Interviewer: The target is an LPXTG-motif cell wall anchor domain-containing protein from Flavobacteriales.

Target sequence: MNYLKYTQYAYLLAGAFFVYDGVSKLNTNANQAYLSFFLAAMSVVMFLFRKKFAKKFEDRNNNQ

Starting binder: SLAEKILKTIKSMVKIDIDLVKNVPADFDAEEKEALITAKEKFVDVLDAKLALNAGDPNGEEKVFNAGINLMKAEIEVAKAQ

Backbone model:
């Protein structure tokens, strides 16, 4: 049972939201657009860290 | 609004994620666990700042930027622990 697996997708959902928000503001508020793209990048990094942590935990449990 | 609902849903999922990681046994990679929990807490702060900005907080852009920097610092600590 990979119970840590499903919550990692919160960070992908956040990334998608921030990409959309940034694109929607490029012509109206460039500073907020750039902030949103920065946050999108940080969200993707969180997804990767969370995925790696979940895999480490699964590997430990599989050895028990 | 739709954006508000999406951000609040993400926040709820991240809070559940924090609780799940806190329940990982203490003897499993405690340094990475603590760094990851801290980064997730900073992620919640980003979501709260963005919600406030969208609701009209006159200091919202500065708050989102500062929360994002704190998240980036916390993510660097996770990278060091991995």
């Amino acid at each position: 049972m990979n119970y840590l697996k499903y919550t990692q997708y919160a960070y992908l959902l956040a990334g998608a939201f921030f990409v959309y928000d940034g694109v929607s503001k490029l012509n109206t508020n460039a500073n907020q657009a750039y902030l949103s793209f920065f946050l999108a990048a940080m969200s993707v990094v969180m997804f990767l860290f969370r995925k790696k942590f979940a895999k480490k935990f699964e590997d430990r449990n599989n050895n028990q | 609004s739709l954006a508000e609902k999406i951000l609040k849903t993400i926040k709820s999922m991240v809070k559940i994620d924090i609780d799940l990681v806190k329940n990982v046994p203490a003897d499993f990679d405690a340094e990475e666990k603590e760094a990851l929990i801290t980064a997730k807490e900073k992620f919640v702060d980003v979501l709260d700042a963005k919600l406030a900005l969208n609701a009209g907080d006159p200091n919202g852009e500065e708050k989102v930027f500062n929360a994002g920097i704190n998240l980036m610092k916390a993510e660097i600590e996770v990278a060091k622990a991995q």

Designer: All structures and outcomes here are computational predictions about the binding interface, not measurements.

Interviewer: What do P25E, F65M and M72W do to the starting binder?

Designer: Predicted affinity is about unchanged, so the start remains our reference, the best design so far. On binder helix 3, Met65 still meets target Leu35, and Trp72 keeps target Phe38 and Met42. Both positions seem to accept other hydrophobic side chains. In the binder's loop, Glu25 gives up proline's contact with target Phe57.

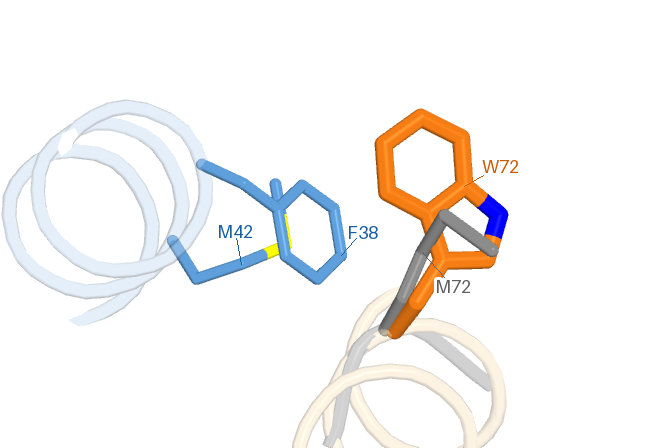
M72W beside target Phe38 and Met42, with the old side chain gray, the new one orange and target residues blue. Dashes in these pictures mark polar contacts in a single prediction; the text goes by what most predictions agree on, which may be fewer bonds.

Interviewer: How about K40H, E61Y and E75R?

Designer: The predicted effect is negative. On binder helix 2, His40 retains the hydrogen bond to target Tyr11 but leaves Met46. On helix 3, Tyr61 loses hydrogen bonds to target Asn29 and Gln32, while Arg75 reverses the charge among the same hydrophobic neighbours. No single cause is isolated.

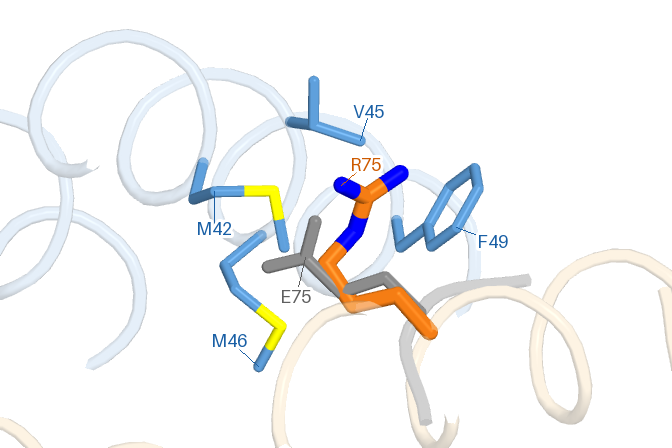
E75R with target Met42, Val45, Met46 and Phe49.

Interviewer: And M72L with E75Q?

Designer: The predicted effect is neutral, so neither is kept. Binder Leu72 loses target Phe38 but holds Met42. Binder Gln75, shaped much like glutamate, preserves its packing and adds a hydrogen bond to the target's Met42 backbone, suggesting that the negative charge is dispensable.

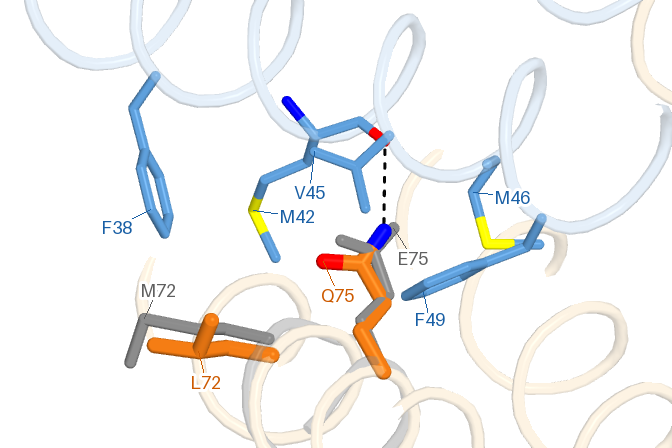
E75Q and M72L with target Phe38, Met42, Val45, Met46 and Phe49.

Interviewer: What happens with V21L, E61I and N66K?

Designer: Affinity is expected to stay about level, and the reference stands. Leu21, on binder helix 1, keeps target Phe53. Binder Ile61 rests against target Gln32 without glutamate's hydrogen bonds, so those appear optional. Binder position 66 has no steady contact either way.

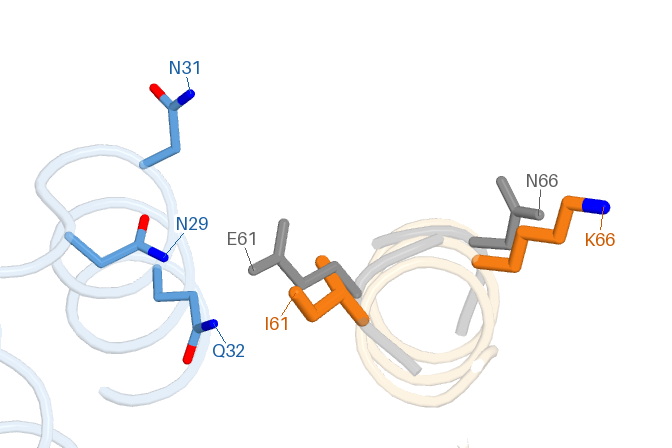
E61I and N66K with target Asn29, Asn31 and Gln32.

Interviewer: How does the candidate with M13I, D17L and F28D fare?

Designer: It is expected to reduce affinity sharply. On binder helix 1, Leu17 cannot reproduce aspartate's hydrogen bonds to target Thr7 and Tyr11 or its salt bridge to Arg50, and Ile13 leaves target Ala10. F28D removes the loop's aromatic ring from target Phe53, Lys56, Phe57 and Arg60. The binder shifts, plausibly because polar and hydrophobic anchors go together.

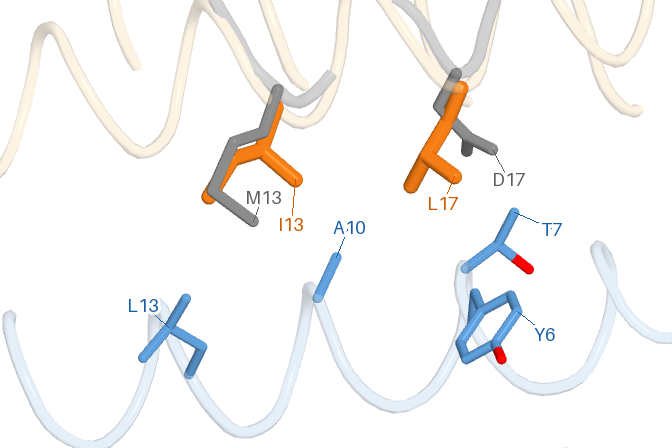
D17L and M13I near target Tyr6, Thr7, Ala10 and Leu13, with the old binder overlaid on the new pose.

Interviewer: What about V14Y, V46F and A79M?

Designer: The predicted effect is strongly negative. These larger side chains, one per helix, add contacts with target Ala10, Phe18 and Met42, respectively. However, binder Phe43 loses target Tyr11, and binder Ala39 loses target Met46. The extra bulk may disturb the existing fit.

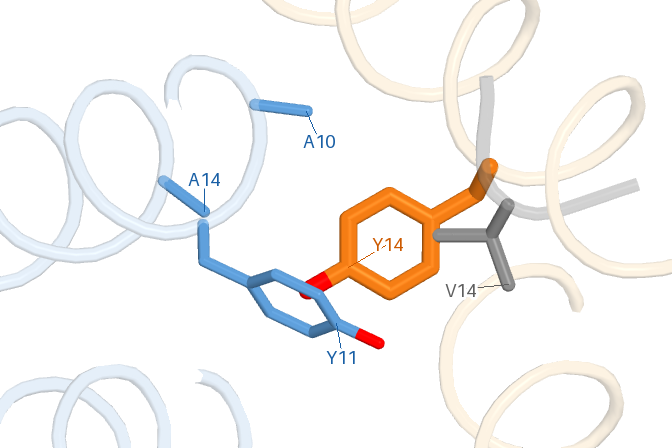
V14Y with target Ala10, Tyr11 and Ala14.

Interviewer: And F43Y, E61K and E75K?

Designer: Together they are expected to reduce affinity. Tyr43, on binder helix 2, gains a hydrogen bond to target Ser43 but loses Ala14. Binder Lys61 disengages, while Lys75 keeps its neighbours and bonds to the target's Met42 backbone. Packing lost at binder Phe65, Leu71 and Met72 may outweigh the new bonds.

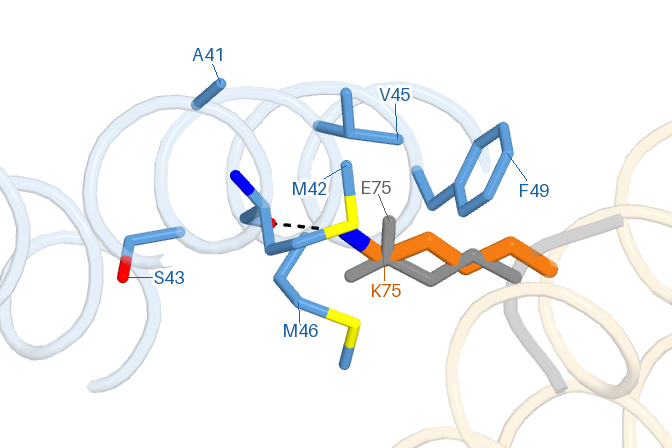
E75K with target Met42, Val45, Met46 and Phe49.

Interviewer: What comes of L36I, V46L and E61R?

Designer: Little change in affinity is predicted, so the reference stays. On binder helix 2, Ile36 adds target Phe49 and Leu46 adds target Phe18. Binder Arg61 touches target Gln32 without the former hydrogen bonds. Extra hydrophobic contacts bring no net benefit here.

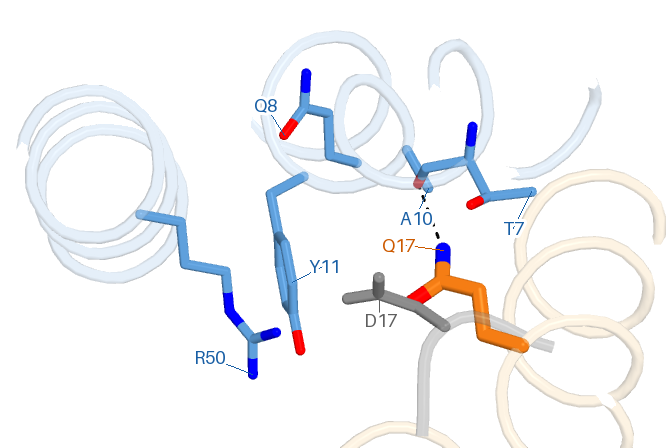
D17Q with target Thr7, Gln8, Ala10, Tyr11 and Arg50.

Interviewer: And the candidate with D17Q, F43S and M72V?

Designer: Its predicted effect is strongly negative. Binder Gln17 bonds to the target's Thr7 backbone but loses Tyr11 and the Arg50 salt bridge. Binder Ser43 only grazes target Tyr11, where phenylalanine spanned Tyr11, Ala14, Ser43 and Met46, and binder Val72 loses target Phe38. The pose shifts, probably for lack of those central contacts.

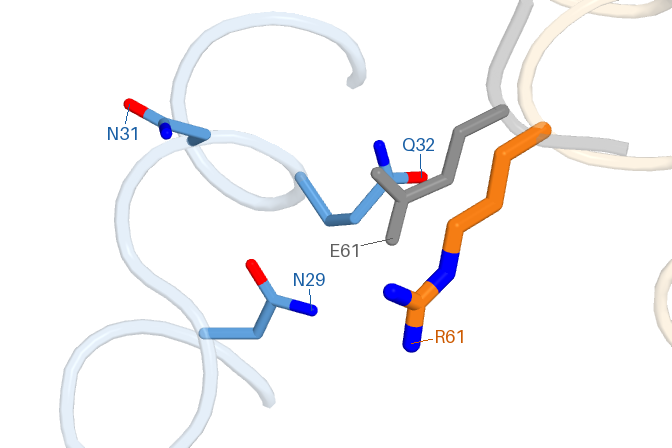
E61R with target Asn29, Asn31 and Gln32.

Interviewer: What do L53N and E75W do?

Designer: They are expected to reduce affinity greatly. The binder cannot be placed reliably, so its new contacts are unknown. Previously, binder Leu53 on helix 2 met target Gln32, and binder Glu75 lay among target Met42, Val45, Met46 and Phe49. Tryptophan might crowd that patch, but either mutation could be responsible.

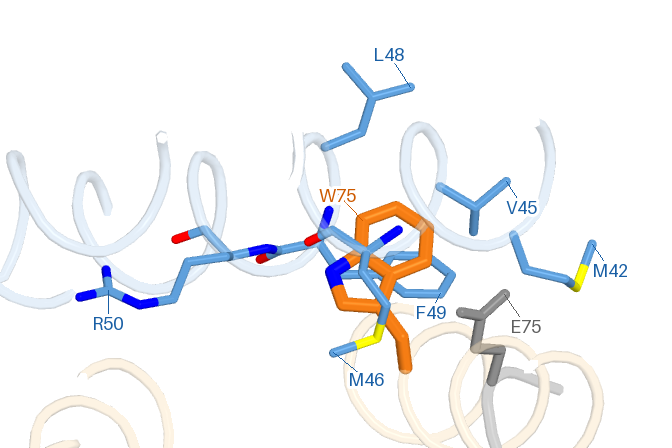
E75W overlaid on the earlier design's pose, near target Met42, Val45, Met46 and Phe49.

Interviewer: How about T38K and L51M?

Designer: The predicted effect is neutral, and neither is adopted. Both sit on binder helix 2 without steady target contact before or after, which may explain the indifference.

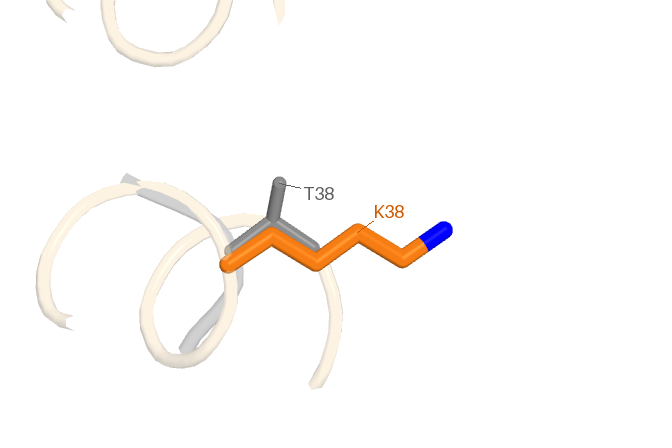
T38K, with no target residue close enough to draw.

Interviewer: And I10W with Q82D?

Designer: This pair is expected to reduce affinity. Trp10, on binder helix 1, adds target Phe17, but binder Ala3 loses that ring, and binder Phe43 loses target Ala14 and Met46. At the binder's end, Asp82 trades packing and a backbone hydrogen bond with target Phe49 for salt bridges to Lys52 and Lys56. These apparently fail to compensate.

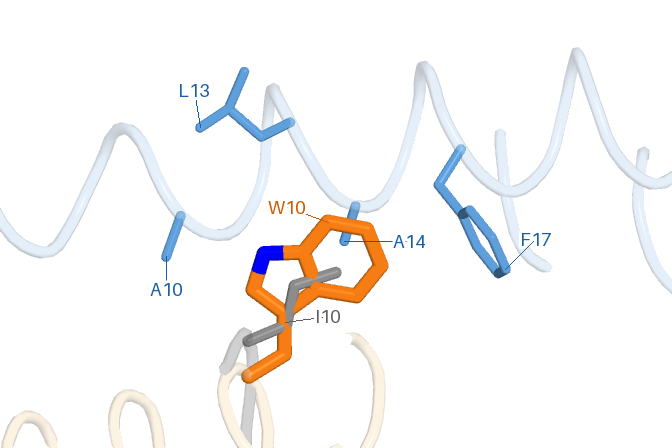
I10W with target Ala10, Leu13, Ala14 and Phe17.

Interviewer: What follows from E61I, L71V and Q82W?

Designer: A negative effect is predicted. The shorter Val71 on binder helix 3 no longer reaches target Met46. Binder Trp82 exchanges target Phe49, including the backbone bond, for Phe53. Since E61I appeared in a neutral candidate, the other two are likelier causes.

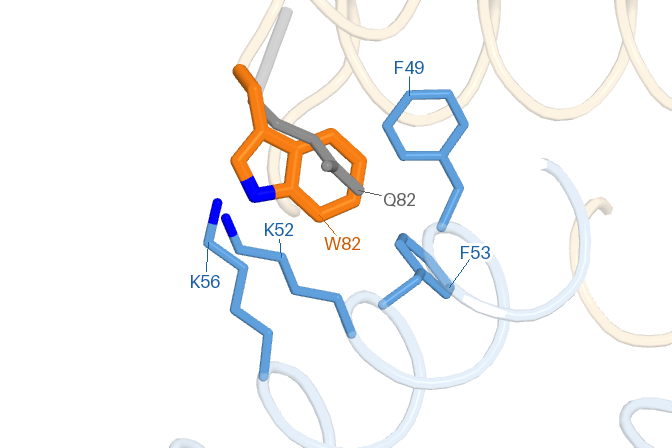
Q82W with target Phe49, Lys52, Phe53 and Lys56.

Interviewer: What about A39Y, L53T and V78W?

Designer: A large reduction in affinity is expected. Binder Tyr39 keeps target Met46, and binder Trp78 now reaches it too, so two big rings from helices 2 and 3 may crowd one spot. Binder Thr53 loses target Gln32, and binder Val21 loses target Phe53.

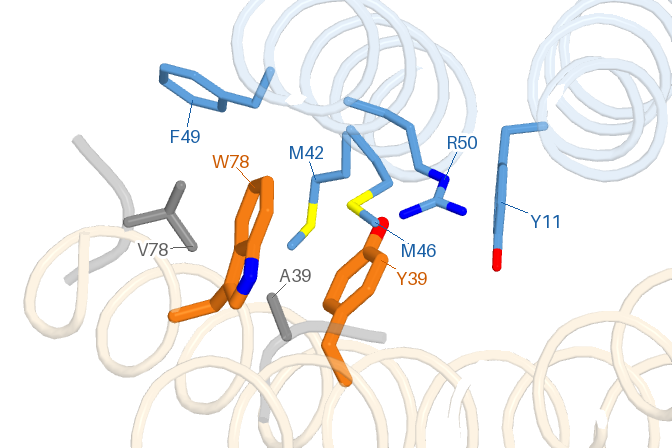
V78W and A39Y with target Tyr11, Met42, Met46, Phe49 and Arg50.

Interviewer: And E75I with Q82K?

Designer: The predicted effect is negative. Binder Ile75 keeps the same hydrophobic neighbours. Binder Lys82 loses the bond to the target's Phe49 backbone and brings a positive charge toward target Lys52, either of which could contribute.

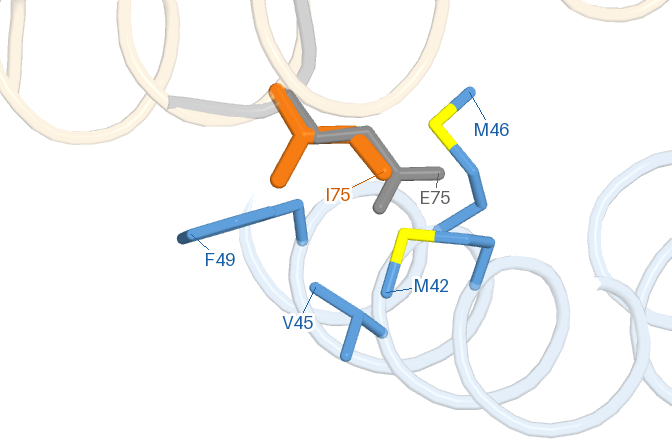
E75I with target Met42, Val45, Met46 and Phe49.

Interviewer: How do A3P, L51M and N54D fare?

Designer: They are expected to enhance affinity, and this candidate becomes the reference. On binder helix 2, Asn54 only brushed target Lys25, whereas Asp54 forms a salt bridge with it, despite the nearby negative charge of target Asp21. Pro3, early in binder helix 1, keeps target Phe17, and binder Met51 has no steady contact. The bridge is a plausible cause, though not an isolated one.

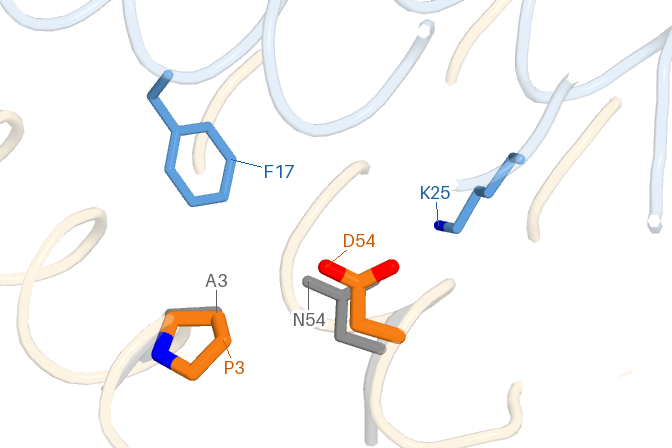
A3P and N54D with target Phe17 and Lys25.

Interviewer: On that reference, what do V14W and K40M do?

Designer: Their predicted effect is negative. Binder Met40 keeps target Met46 and removes a positive charge near Arg50, but forfeits the hydrogen bond to target Tyr11. Binder Trp14 still touches that tyrosine while binder Phe43 loses it, as with V14Y, again suggesting crowding.

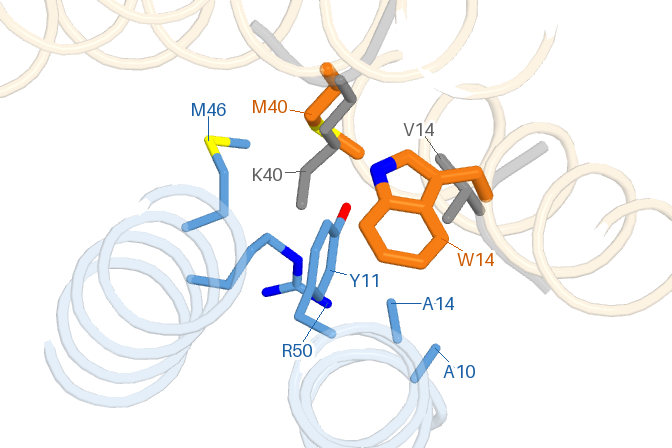
K40M and V14W with target Ala10, Tyr11, Ala14, Met46 and Arg50.

Interviewer: And A30K with K40E?

Designer: The predicted effect is positive, and both join the reference. Binder Glu40 leaves target Met46 but keeps the hydrogen bond to Tyr11, lies against that residue, and replaces lysine's like-charge encounter with target Arg50 with a salt bridge. Position 30, also on binder helix 2, has no steady contact before or after, so the charge reversal is the likelier explanation.

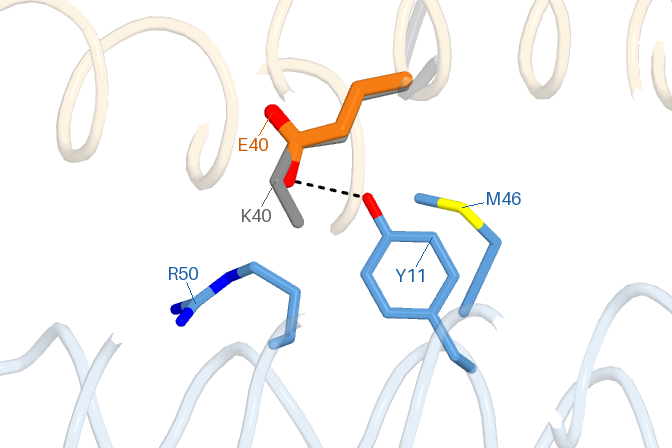
K40E with target Tyr11, Met46 and Arg50.

Interviewer: Which design is best overall?

Designer: The one carrying A3P, A30K, K40E, L51M and N54D, which together are expected to enhance affinity greatly over the start. Its interface is predicted with confidence.

Final binder: SLPEKILKTIKSMVKIDIDLVKNVPADFDKEEKEALITAEEKFVDVLDAKMALDAGDPNGEEKVFNAGINLMKAEIEVAKAQ

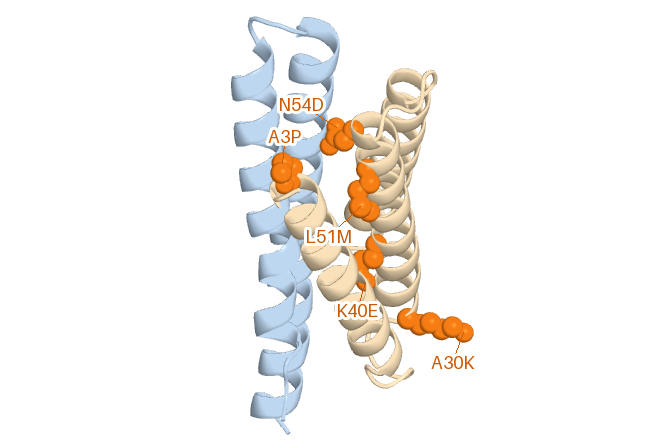
The final complex, with the target pale blue, the binder pale orange and side chains that differ from the start as orange spheres.

Interviewer: What does this target want from a binder?

Designer: The predictions favor a long hydrophobic contact with acidic side chains facing the target's basic ones. Binder Asp17 and Glu40 pair with target Arg50 and hydrogen-bond to Tyr11, while binder Asp54 pairs with target Lys25. Binder Phe28 and Phe43 supply broad aromatic packing, Leu71 reaches target Met42 and Met46, and binder Gln82 bonds to the target's Phe49 backbone.

Because mutations come in groups, rules for single positions are inferences. On the binder, the predictions favor leucine at 53, glutamate or glutamine at 75, and compact side chains at 14, 39 and 78, with more freedom at 61, 65 and 72. They disfavor removing the binder's Asp17, Phe28 or Phe43, replacing its Gln82, or adding large rings around target Tyr11 and Met46.